# Side-chain chemistry of a nanobody against RsfS

The chosen site on the ribosomal silencing factor RsfS, from an Omnitrophica bacterium, posed a mixed chemical problem. Aromatic and aliphatic side chains, which are usually best buried, lay beside acidic ones, which need water or polar partners. A nanobody had to accommodate both.

Target sequence: MLPKKIATTIRELAEDKKAEDVLILDVKKQSSFAHYFIITHGNTERHVTAIAENIASEMKKKGEPAWQVEGLRESKWVLLDFGSVVVHVFLKDIREFYALERLWGDAKRI

Starting nanobody: QVQLVESGGGLVQAGGSLRLSCAASGRTISIAIMGWFRQAQGKEREFVATILASNGKLYYTNSVKGRFTISRDDATNTVYLQMNSLKPEDTAIYYCAANSVPSSRDPRSESEYKYWGQGTQVTVSS

Modelled complex:
């Protein structure tokens, strides 16, 4: 799949599990590794788990398995690395504290 | 999947300065925190300083405030610790530490750091 199609598909999968404030950043100009970052949150650890597991399992069914997954055990900040697309699923207060989207503030939002 | 390499340690007289560097390599797409811990002989490892990558917030242990400065070069994934007005009690092995996905809002806690360097010795003579 093309990177943008991967990113928009992941947004839909996150929304299917009621992920909040789903943000896609176009980072092609800022990153040597990825084309898109996706940032979203859930309200509880269990909600974060549900979002992250749905993305991982459904993308695997579509032939795009994650290269690696970090933080799923604790489900306070989960990173799903799809190579060209990197997904961050946060617990809400962890998202607010680290404010990862400020690091990429010059990136185009889509 | 992140490797950390410290440099810049050595022997210095009290009142002197050293600059430590820590270079991160590997797949460094999301390093959220990077910082420094130190361990003096016979003591537990203690927090020194950290920087949050995304918002630039700086944290220091009280004994180094005003003397040590942490900074980061995002282009090279390198963190620096400028140590001025060094004292014999600053003698320790200094470790660089980092994490991609910390799980709490307490960046001073050793348990928030997944990746560790091998350490570099700093010795301050009187």
């Amino acid at each position: 799949m093309l990177p943008k199609k991967i990113a928009t598909t992941i947004r839909e999968l996150a929304e299917d599990k009621k992920a909040e404030d789903v943000l896609i950043l176009d980072v092609k100009k800022q990153s040597s590794f990825a084309h898109y970052f996706i940032i979203t949150h859930g309200n509880t650890e269990r909600h974060v788990t549900a979002i992250a597991e749905n993305i991982a399992s459904e993308m695997k069914k579509k032939g795009e398995p994650a290269w690696q997954v970090e933080g799923l055990r604790e489900s306070k900040w989960v990173l799903l690395d799809f190579g060209s697309v990197v997904v961050h699923v946060f617990l809400k207060d962890i998202r607010e504290f680290y404010a990862l989207e400020r690091l990429w503030g010059d990136a185009k939002r889509i | 999947q992140v490797q950390l390499v410290e440099s810049g340690g050595g022997l210095v007289q009290a009142g002197g300065s050293l600059r430590l560097s820590c270079a991160a390599s590997g797949r460094t797409i999301s390093i959220a925190i990077m910082g420094w811990f130190r361990q003096a002989q016979g003591k537990e490892r203690e927090f020194v300083a950290t920087i949050l990558a995304s918002n630039g917030k700086l944290y220091y242990t009280n004994s180094v405030k005003g003397r040590f400065t942490i900074s980061r070069d995002d282009a090279t994934n390198t963190v620096y610790l400028q140590m001025n007005s060094l004292k014999p009690e600053d003698t320790a092995i200094y470790y660089c530490a980092a994490n991609s996905v910390p799980s709490s809002r307490d960046p001073r806690s050793e348990s928030e750091y997944k990746y560790w360097g091998q350490g570099t010795q700093v010795t301050v003579s009187s």

All structures and binding outcomes here were computed, and none was measured. Residues are numbered sequentially along each chain, not by an antibody scheme. Each mutant was made from, and compared with, the best design so far, called the incumbent.

## 1. Arg27Lys/Leu52Trp

Arg27Lys/Leu52Trp was a much poorer predicted binder. In CDR1, Arg27 had lain against target Trp67, formed a salt bridge with Asp81 and hydrogen-bonded to the Gly83 backbone. In CDR2, Leu52 had rested on target Phe97 and Tyr98. The mutant could not be placed reliably, so the loss of guanidinium geometry and the added bulk both remained suspects.

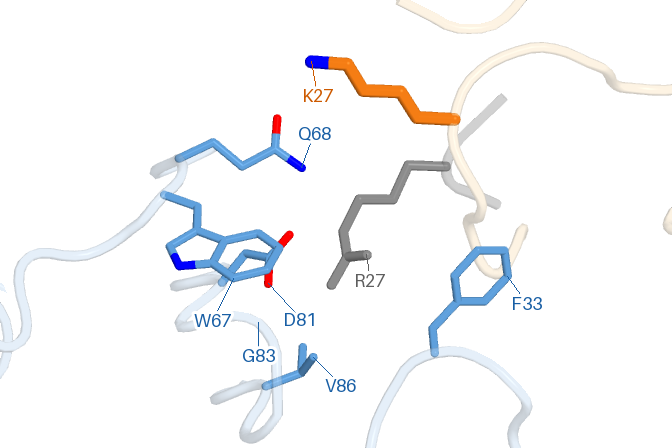
Arg27Lys overlaid on the earlier pose near target Trp67, Asp81 and Gly83, with the old side chain gray, the new one orange and target residues blue. Only one of the repeated predictions is pictured each time, with dashes for its possible hydrogen bonds; the description keeps to bonds found in a majority of the models.

## 2. Ser54Phe/Ser103Glu

The calculation disfavored Ser54Phe/Ser103Glu. Phe54 reached target Trp77, Leu100 and Leu103 but gave up serine's hydrogen bond to the Tyr98 backbone. In CDR3, Ser103 had touched target Lys76, whereas Glu103 sat against Glu74, where like charges probably repelled.

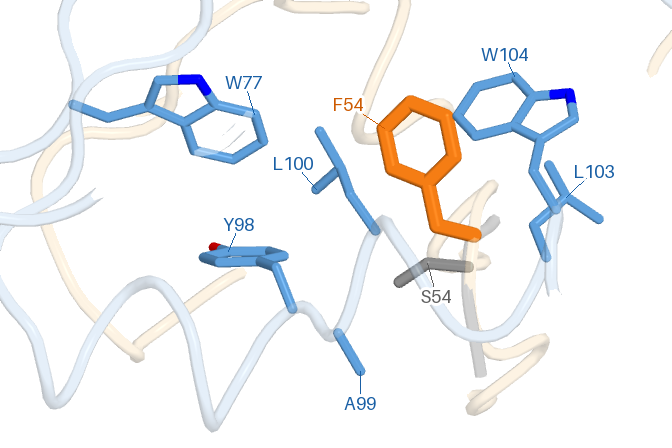
Ser54Phe with target Trp77, Tyr98, Leu100 and Leu103.

## 3. Leu52Ile/Val101Leu

Leu52Ile/Val101Leu brought a large predicted loss. Both positions kept their target partners: Phe97 and Tyr98 for residue 52, and Glu70, Trp77 and Leu79 for residue 101. Arg27 left target Trp67 and Ser54 gained Leu103, but these shifts hardly explained the size of the drop.

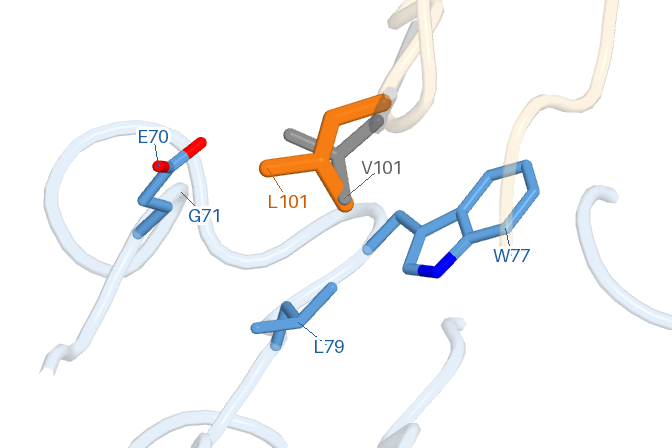
Val101Leu with target Glu70, Trp77 and Leu79.

## 4. Ser54Leu/Ser104Asn

Ser54Leu/Ser104Asn was a poorer predicted binder. Each serine had made a hydrogen bond with target Tyr98, residue 104 through its own backbone. Both bonds vanished, with Leu54 only grazing target Tyr98 and Ala99, and Asn104 grazing Lys76. New packing on target Ile94 and Phe97 apparently did not compensate.

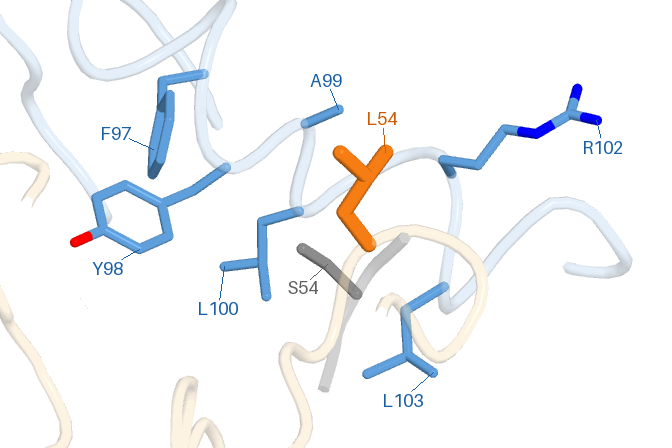
Ser54Leu with target Tyr98, Ala99 and Leu100.

## 5. Ser100Trp/Pro102Met

Ser100Trp/Pro102Met was strongly disfavored by the calculation. Ser100 had only brushed target Glu70 and Trp77, while Pro102 had nestled against Trp77 and Tyr98. No dependable pose emerged. Crowding by the indole or loss of proline's rigidity might have disrupted CDR3.

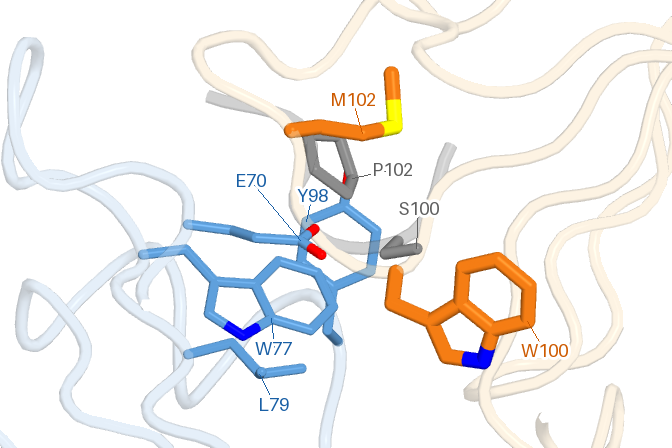
Ser100Trp/Pro102Met with target Glu70, Trp77, Leu79 and Tyr98.

## 6. Ile33Thr/Tyr59Thr

Ile33Thr/Tyr59Thr gave a predicted loss. Residue 33 still skimmed target Tyr98, and residue 59 lost its light touch on Phe97. Elsewhere, Asn55 lost its hydrogen bond to the target Phe97 backbone and Ser103 left Lys76, though Ala32 and Ser100 gained contacts. The larger side chains may have supported neighboring loops.

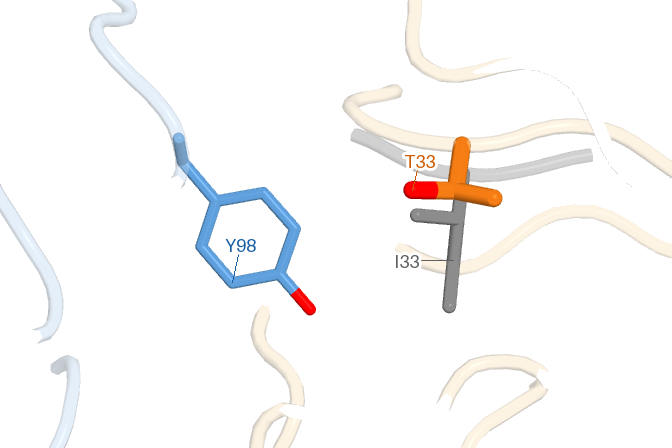
Ile33Thr beside target Tyr98.

## 7. Asn55Ser/Arg105Leu

Asn55Ser/Arg105Leu was a better predicted binder and became the incumbent. Arg105 had leaned on target Phe97, and Leu105 covered Ile94 as well, plausibly suiting this nonpolar helical patch better than a charged group. Ser55 gave up the bond to the target Phe97 backbone, and Ser54 switched its backbone partner from Tyr98 to Ala99. Neither edit was tested alone.

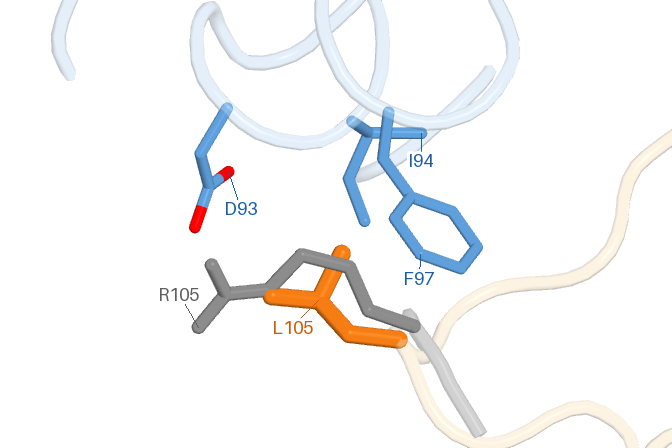
Arg105Leu with target Asp93, Ile94 and Phe97.

## 8. Leu52Phe/Tyr59Glu/Val101Asn

A large predicted loss followed Leu52Phe/Tyr59Glu/Val101Asn. Phe52 retained target Phe97 and Tyr98, while Glu59 made no lasting contact. Asn101 hydrogen-bonded to the backbones of target Glu70 and Trp77 but lost valine's packing on Glu70 and Leu79. Those bonds may not have repaid the cost of stripping water from an amide.

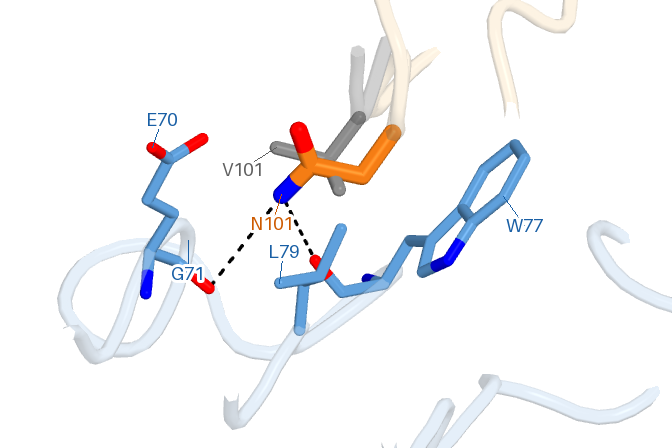
Val101Asn with target Glu70, Trp77 and Leu79.

## 9. Ile29Val/Ser100Arg/Val101Thr

The calculation favored Ile29Val/Ser100Arg/Val101Thr, and all three edits were carried forward. Unlike the short serine, Arg100 formed a salt bridge with target Glu70, hydrogen-bonded to Gln68 and lay along Leu79. That charge pairing was a plausible, though not isolated, source of the gain. Thr101 kept target Trp77 and Leu79 but released Glu70. Val29 kept target Val86 and exchanged Phe33 and Asp81 for Phe37.

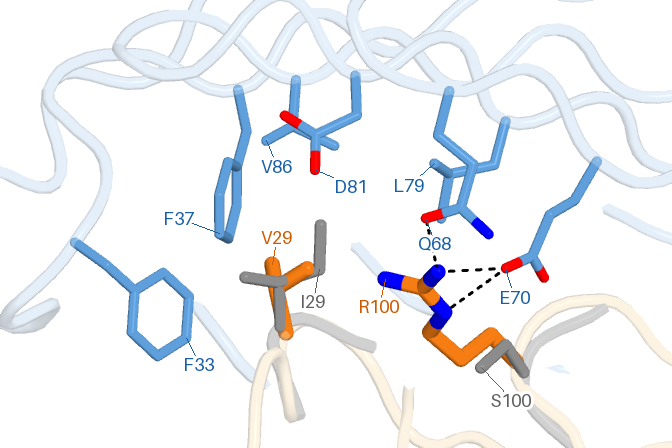
Ile29Val/Ser100Arg with target Phe37, Gln68, Glu70, Leu79 and Val86.

## 10. Thr101Val/Pro102Lys

Thr101Val/Pro102Lys was a far poorer predicted binder. Its pose was too uncertain to assign contacts. Valine had served at 101 before, so suspicion fell on swapping the rigid proline ring for a flexible, charged chain beside target Trp77 and Tyr98.

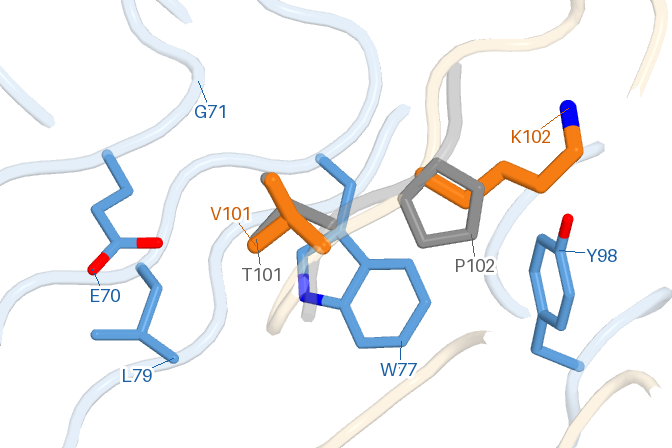
Thr101Val/Pro102Lys with target Trp77, Leu79 and Tyr98.

## 11. Ser54Phe/Ser103Tyr

Ser54Phe/Ser103Tyr produced a large predicted loss. Phe54 traded the hydrogen bond to the target Ala99 backbone for packing on Leu100, Leu103 and Trp104. Tyr103 touched target Glu74 and Lys76, as serine had, and Arg100 gained a salt bridge to Asp81. As in mutants 2 and 4, a hydrophobe at 54 accompanied a loss, suggesting that serine's size or hydrogen bond mattered.

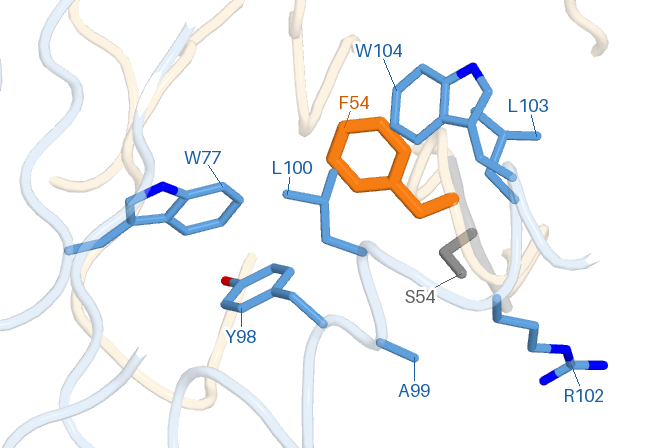
Ser54Phe with target Ala99, Leu100, Leu103 and Trp104.

## 12. Val29Ile/Leu105Pro

Val29Ile/Leu105Pro left predicted binding essentially unchanged, and the incumbent stayed. Ile29 added target Phe33 to Phe37 and Val86, and Arg27 recovered Trp67. Pro105 held target Phe97 but no longer reached Ile94. The edits may have offset each other, or each may have mattered little.

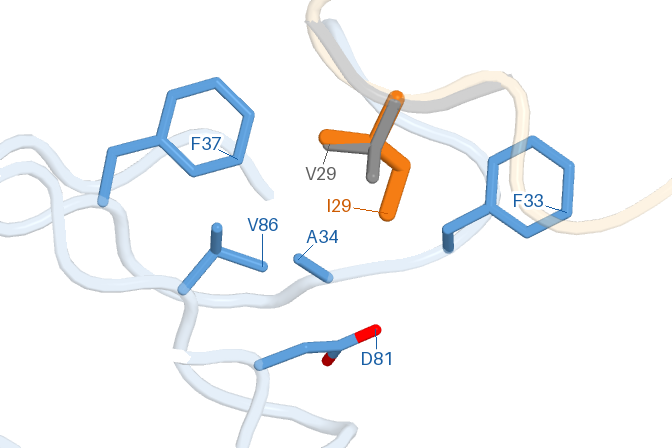
Val29Ile with target Phe33, Phe37 and Val86.

## 13. Ser104Ile/Tyr115Lys

The calculation strongly disfavored Ser104Ile/Tyr115Lys. The Ser104 backbone had hydrogen-bonded to target Tyr98, and Tyr115 in CDR3 had bonded to Glu70. The mutant had no trustworthy pose, so it was unclear whether branching at 104 distorted the loop or lysine failed to replace the phenol.

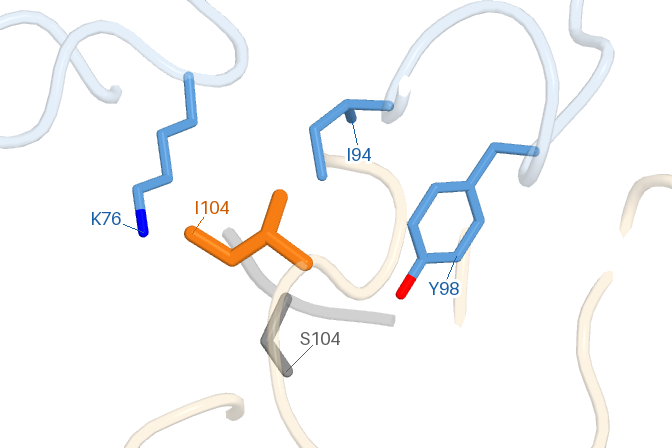
Ser104Ile overlaid on the earlier pose near target Lys76, Ile94 and Tyr98.

## 14. Ala32Ser/Tyr115His

Ala32Ser/Tyr115His was a much poorer predicted binder. Ser32 still met target Trp77, but brought a hydroxyl to a surface that alanine's methyl probably suited better. The shorter His115 lost the hydrogen bond to target Glu70, and Ser103 left Glu74. A new salt bridge from Arg100 to target Asp81 did not rescue the mutant.

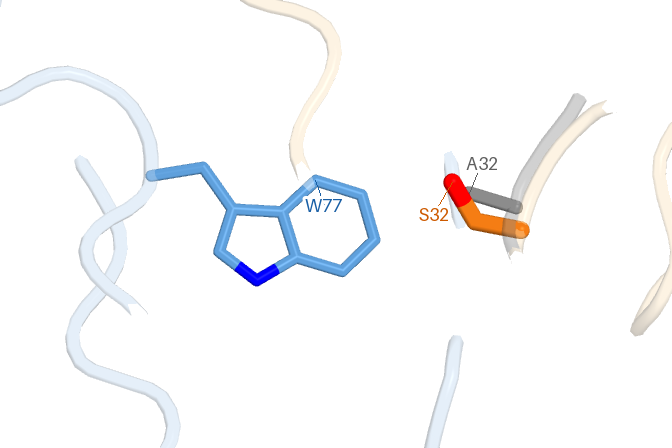
Ala32Ser beside target Trp77.

## 15. Arg27Pro/Thr101Val

Arg27Pro/Thr101Val came out as a predicted loss. Proline forfeited all of arginine's target contacts: Phe33 packing, the Asp81 salt bridge and the Gly83 backbone bond. Nearby, Val29 left target Val86. Val101 added target Glu70 to Trp77 and Leu79, so the weakened CDR1 contacts seemed the likelier cause.

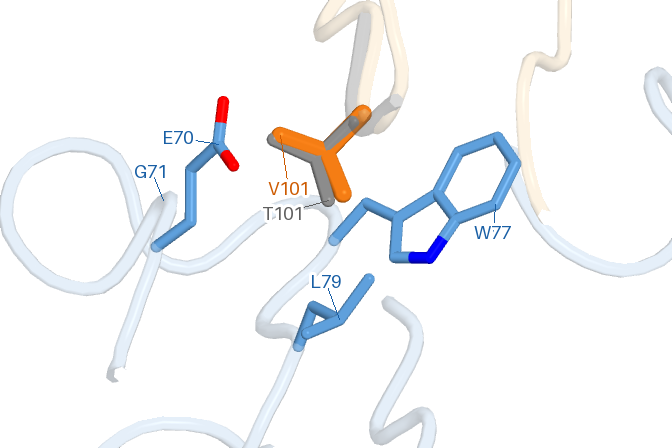
Thr101Val with target Glu70, Trp77 and Leu79.

## 16. Val29Ile/Ile33Leu

Val29Ile/Ile33Leu gave a predicted gain and became the incumbent. Leu33 settled against target Tyr98, which isoleucine had only grazed, and Ile29 added Leu79 to Phe37 and Val86. Arg27 gained packing on target Trp67 and Asp81, and Ser30 hydrogen-bonded to Trp104. Leucine's more distant branch point may have fitted the ring better, although mutant 12, which also carried Leu105Pro, did not establish Val29Ile as neutral.

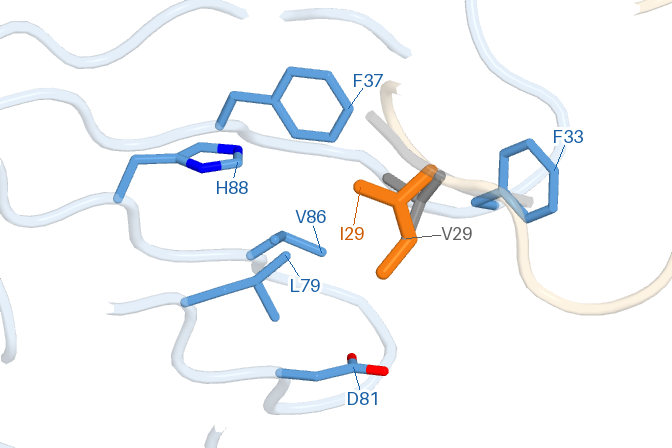
Val29Ile with target Phe37, Leu79 and Val86.

## 17. Arg27Met/Leu52Met/Thr101Met

Arg27Met/Leu52Met/Thr101Met was heavily disfavored by the calculation. No reliable binding arrangement was found. Methionine could not reproduce Arg27's salt bridge to target Asp81, and it replaced branched side chains at 52 and 101 with flexible ones beside the target's aromatic rings. Any of these edits could have contributed.

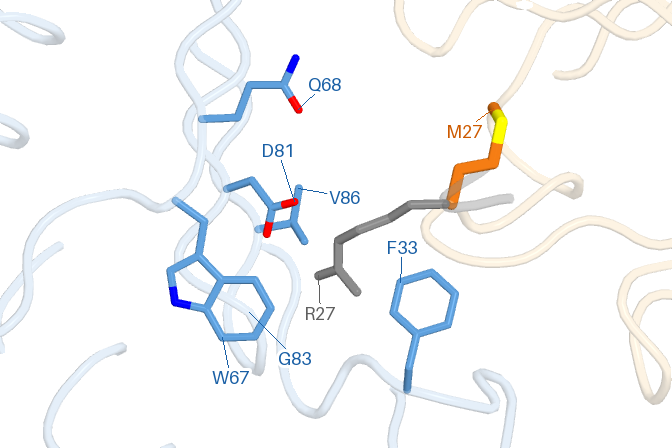
Arg27Met with target Phe33, Trp67, Asp81 and Gly83.

## 18. Ala53Phe/Thr101Val

Ala53Phe/Thr101Val led to a large predicted loss. In CDR2, Phe53 only brushed target Leu103, as alanine had, while Val101 again added Glu70. Ile29 left target Leu79, Arg27 lost its packing on Asp81, and Ser30 switched from Trp104 to His88. The ring may have displaced CDR1 while burying little target surface.

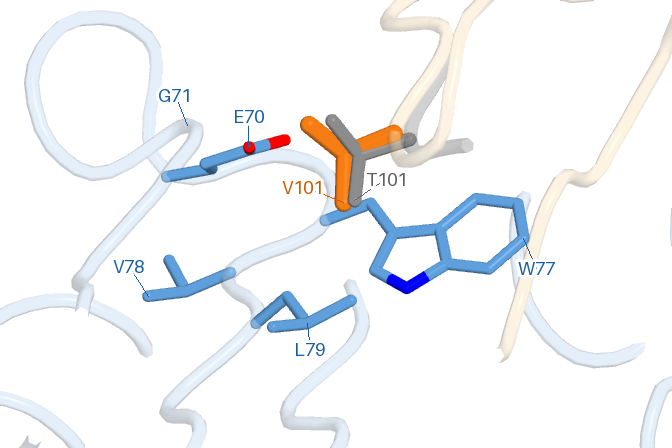
Thr101Val with target Glu70, Gly71, Trp77 and Leu79.

## The resulting design

Mutant 16 was the overall best, a far better predicted binder than the start, with a confidently modelled interface. It carried Ile33Leu/Asn55Ser/Ser100Arg/Val101Thr/Arg105Leu, residue 29 having returned to isoleucine.

Final nanobody: QVQLVESGGGLVQAGGSLRLSCAASGRTISIALMGWFRQAQGKEREFVATILASSGKLYYTNSVKGRFTISRDDATNTVYLQMNSLKPEDTAIYYCAANRTPSSLDPRSESEYKYWGQGTQVTVSS

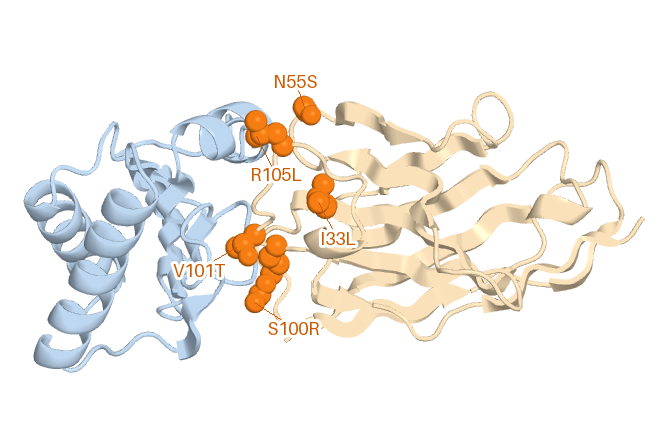
The whole final complex, with the target pale blue, the nanobody pale orange and side chains that differ from the start as orange spheres.

## What the predictions favored

At the target's acidic strand residues, the predictions favored long side chains able to donate hydrogen bonds: binder Arg27 at Asp81, and Arg100 and Tyr115 at Glu70.

On the nonpolar surface, they favored modest size. Binder Ile29 covered target Phe37, Leu79 and Val86, while Ala32, Thr101 and Pro102 gathered around Trp77. Leu33, Leu52 and Leu105 covered the patch formed by target Ile94, Phe97 and Tyr98. Small serines at binder positions 54 and 104 accommodated hydrogen bonds to the target's Ala99 backbone and Tyr98, respectively.

Edits were always combined, so the cautions were inferences. The predictions argued against bulk at binder positions 53 and 54, an acid facing target Glu74, and replacing binder Arg27, Leu52, Pro102, Ser104 or Tyr115. Neither extra aromatic packing nor an added salt bridge guaranteed a predicted gain.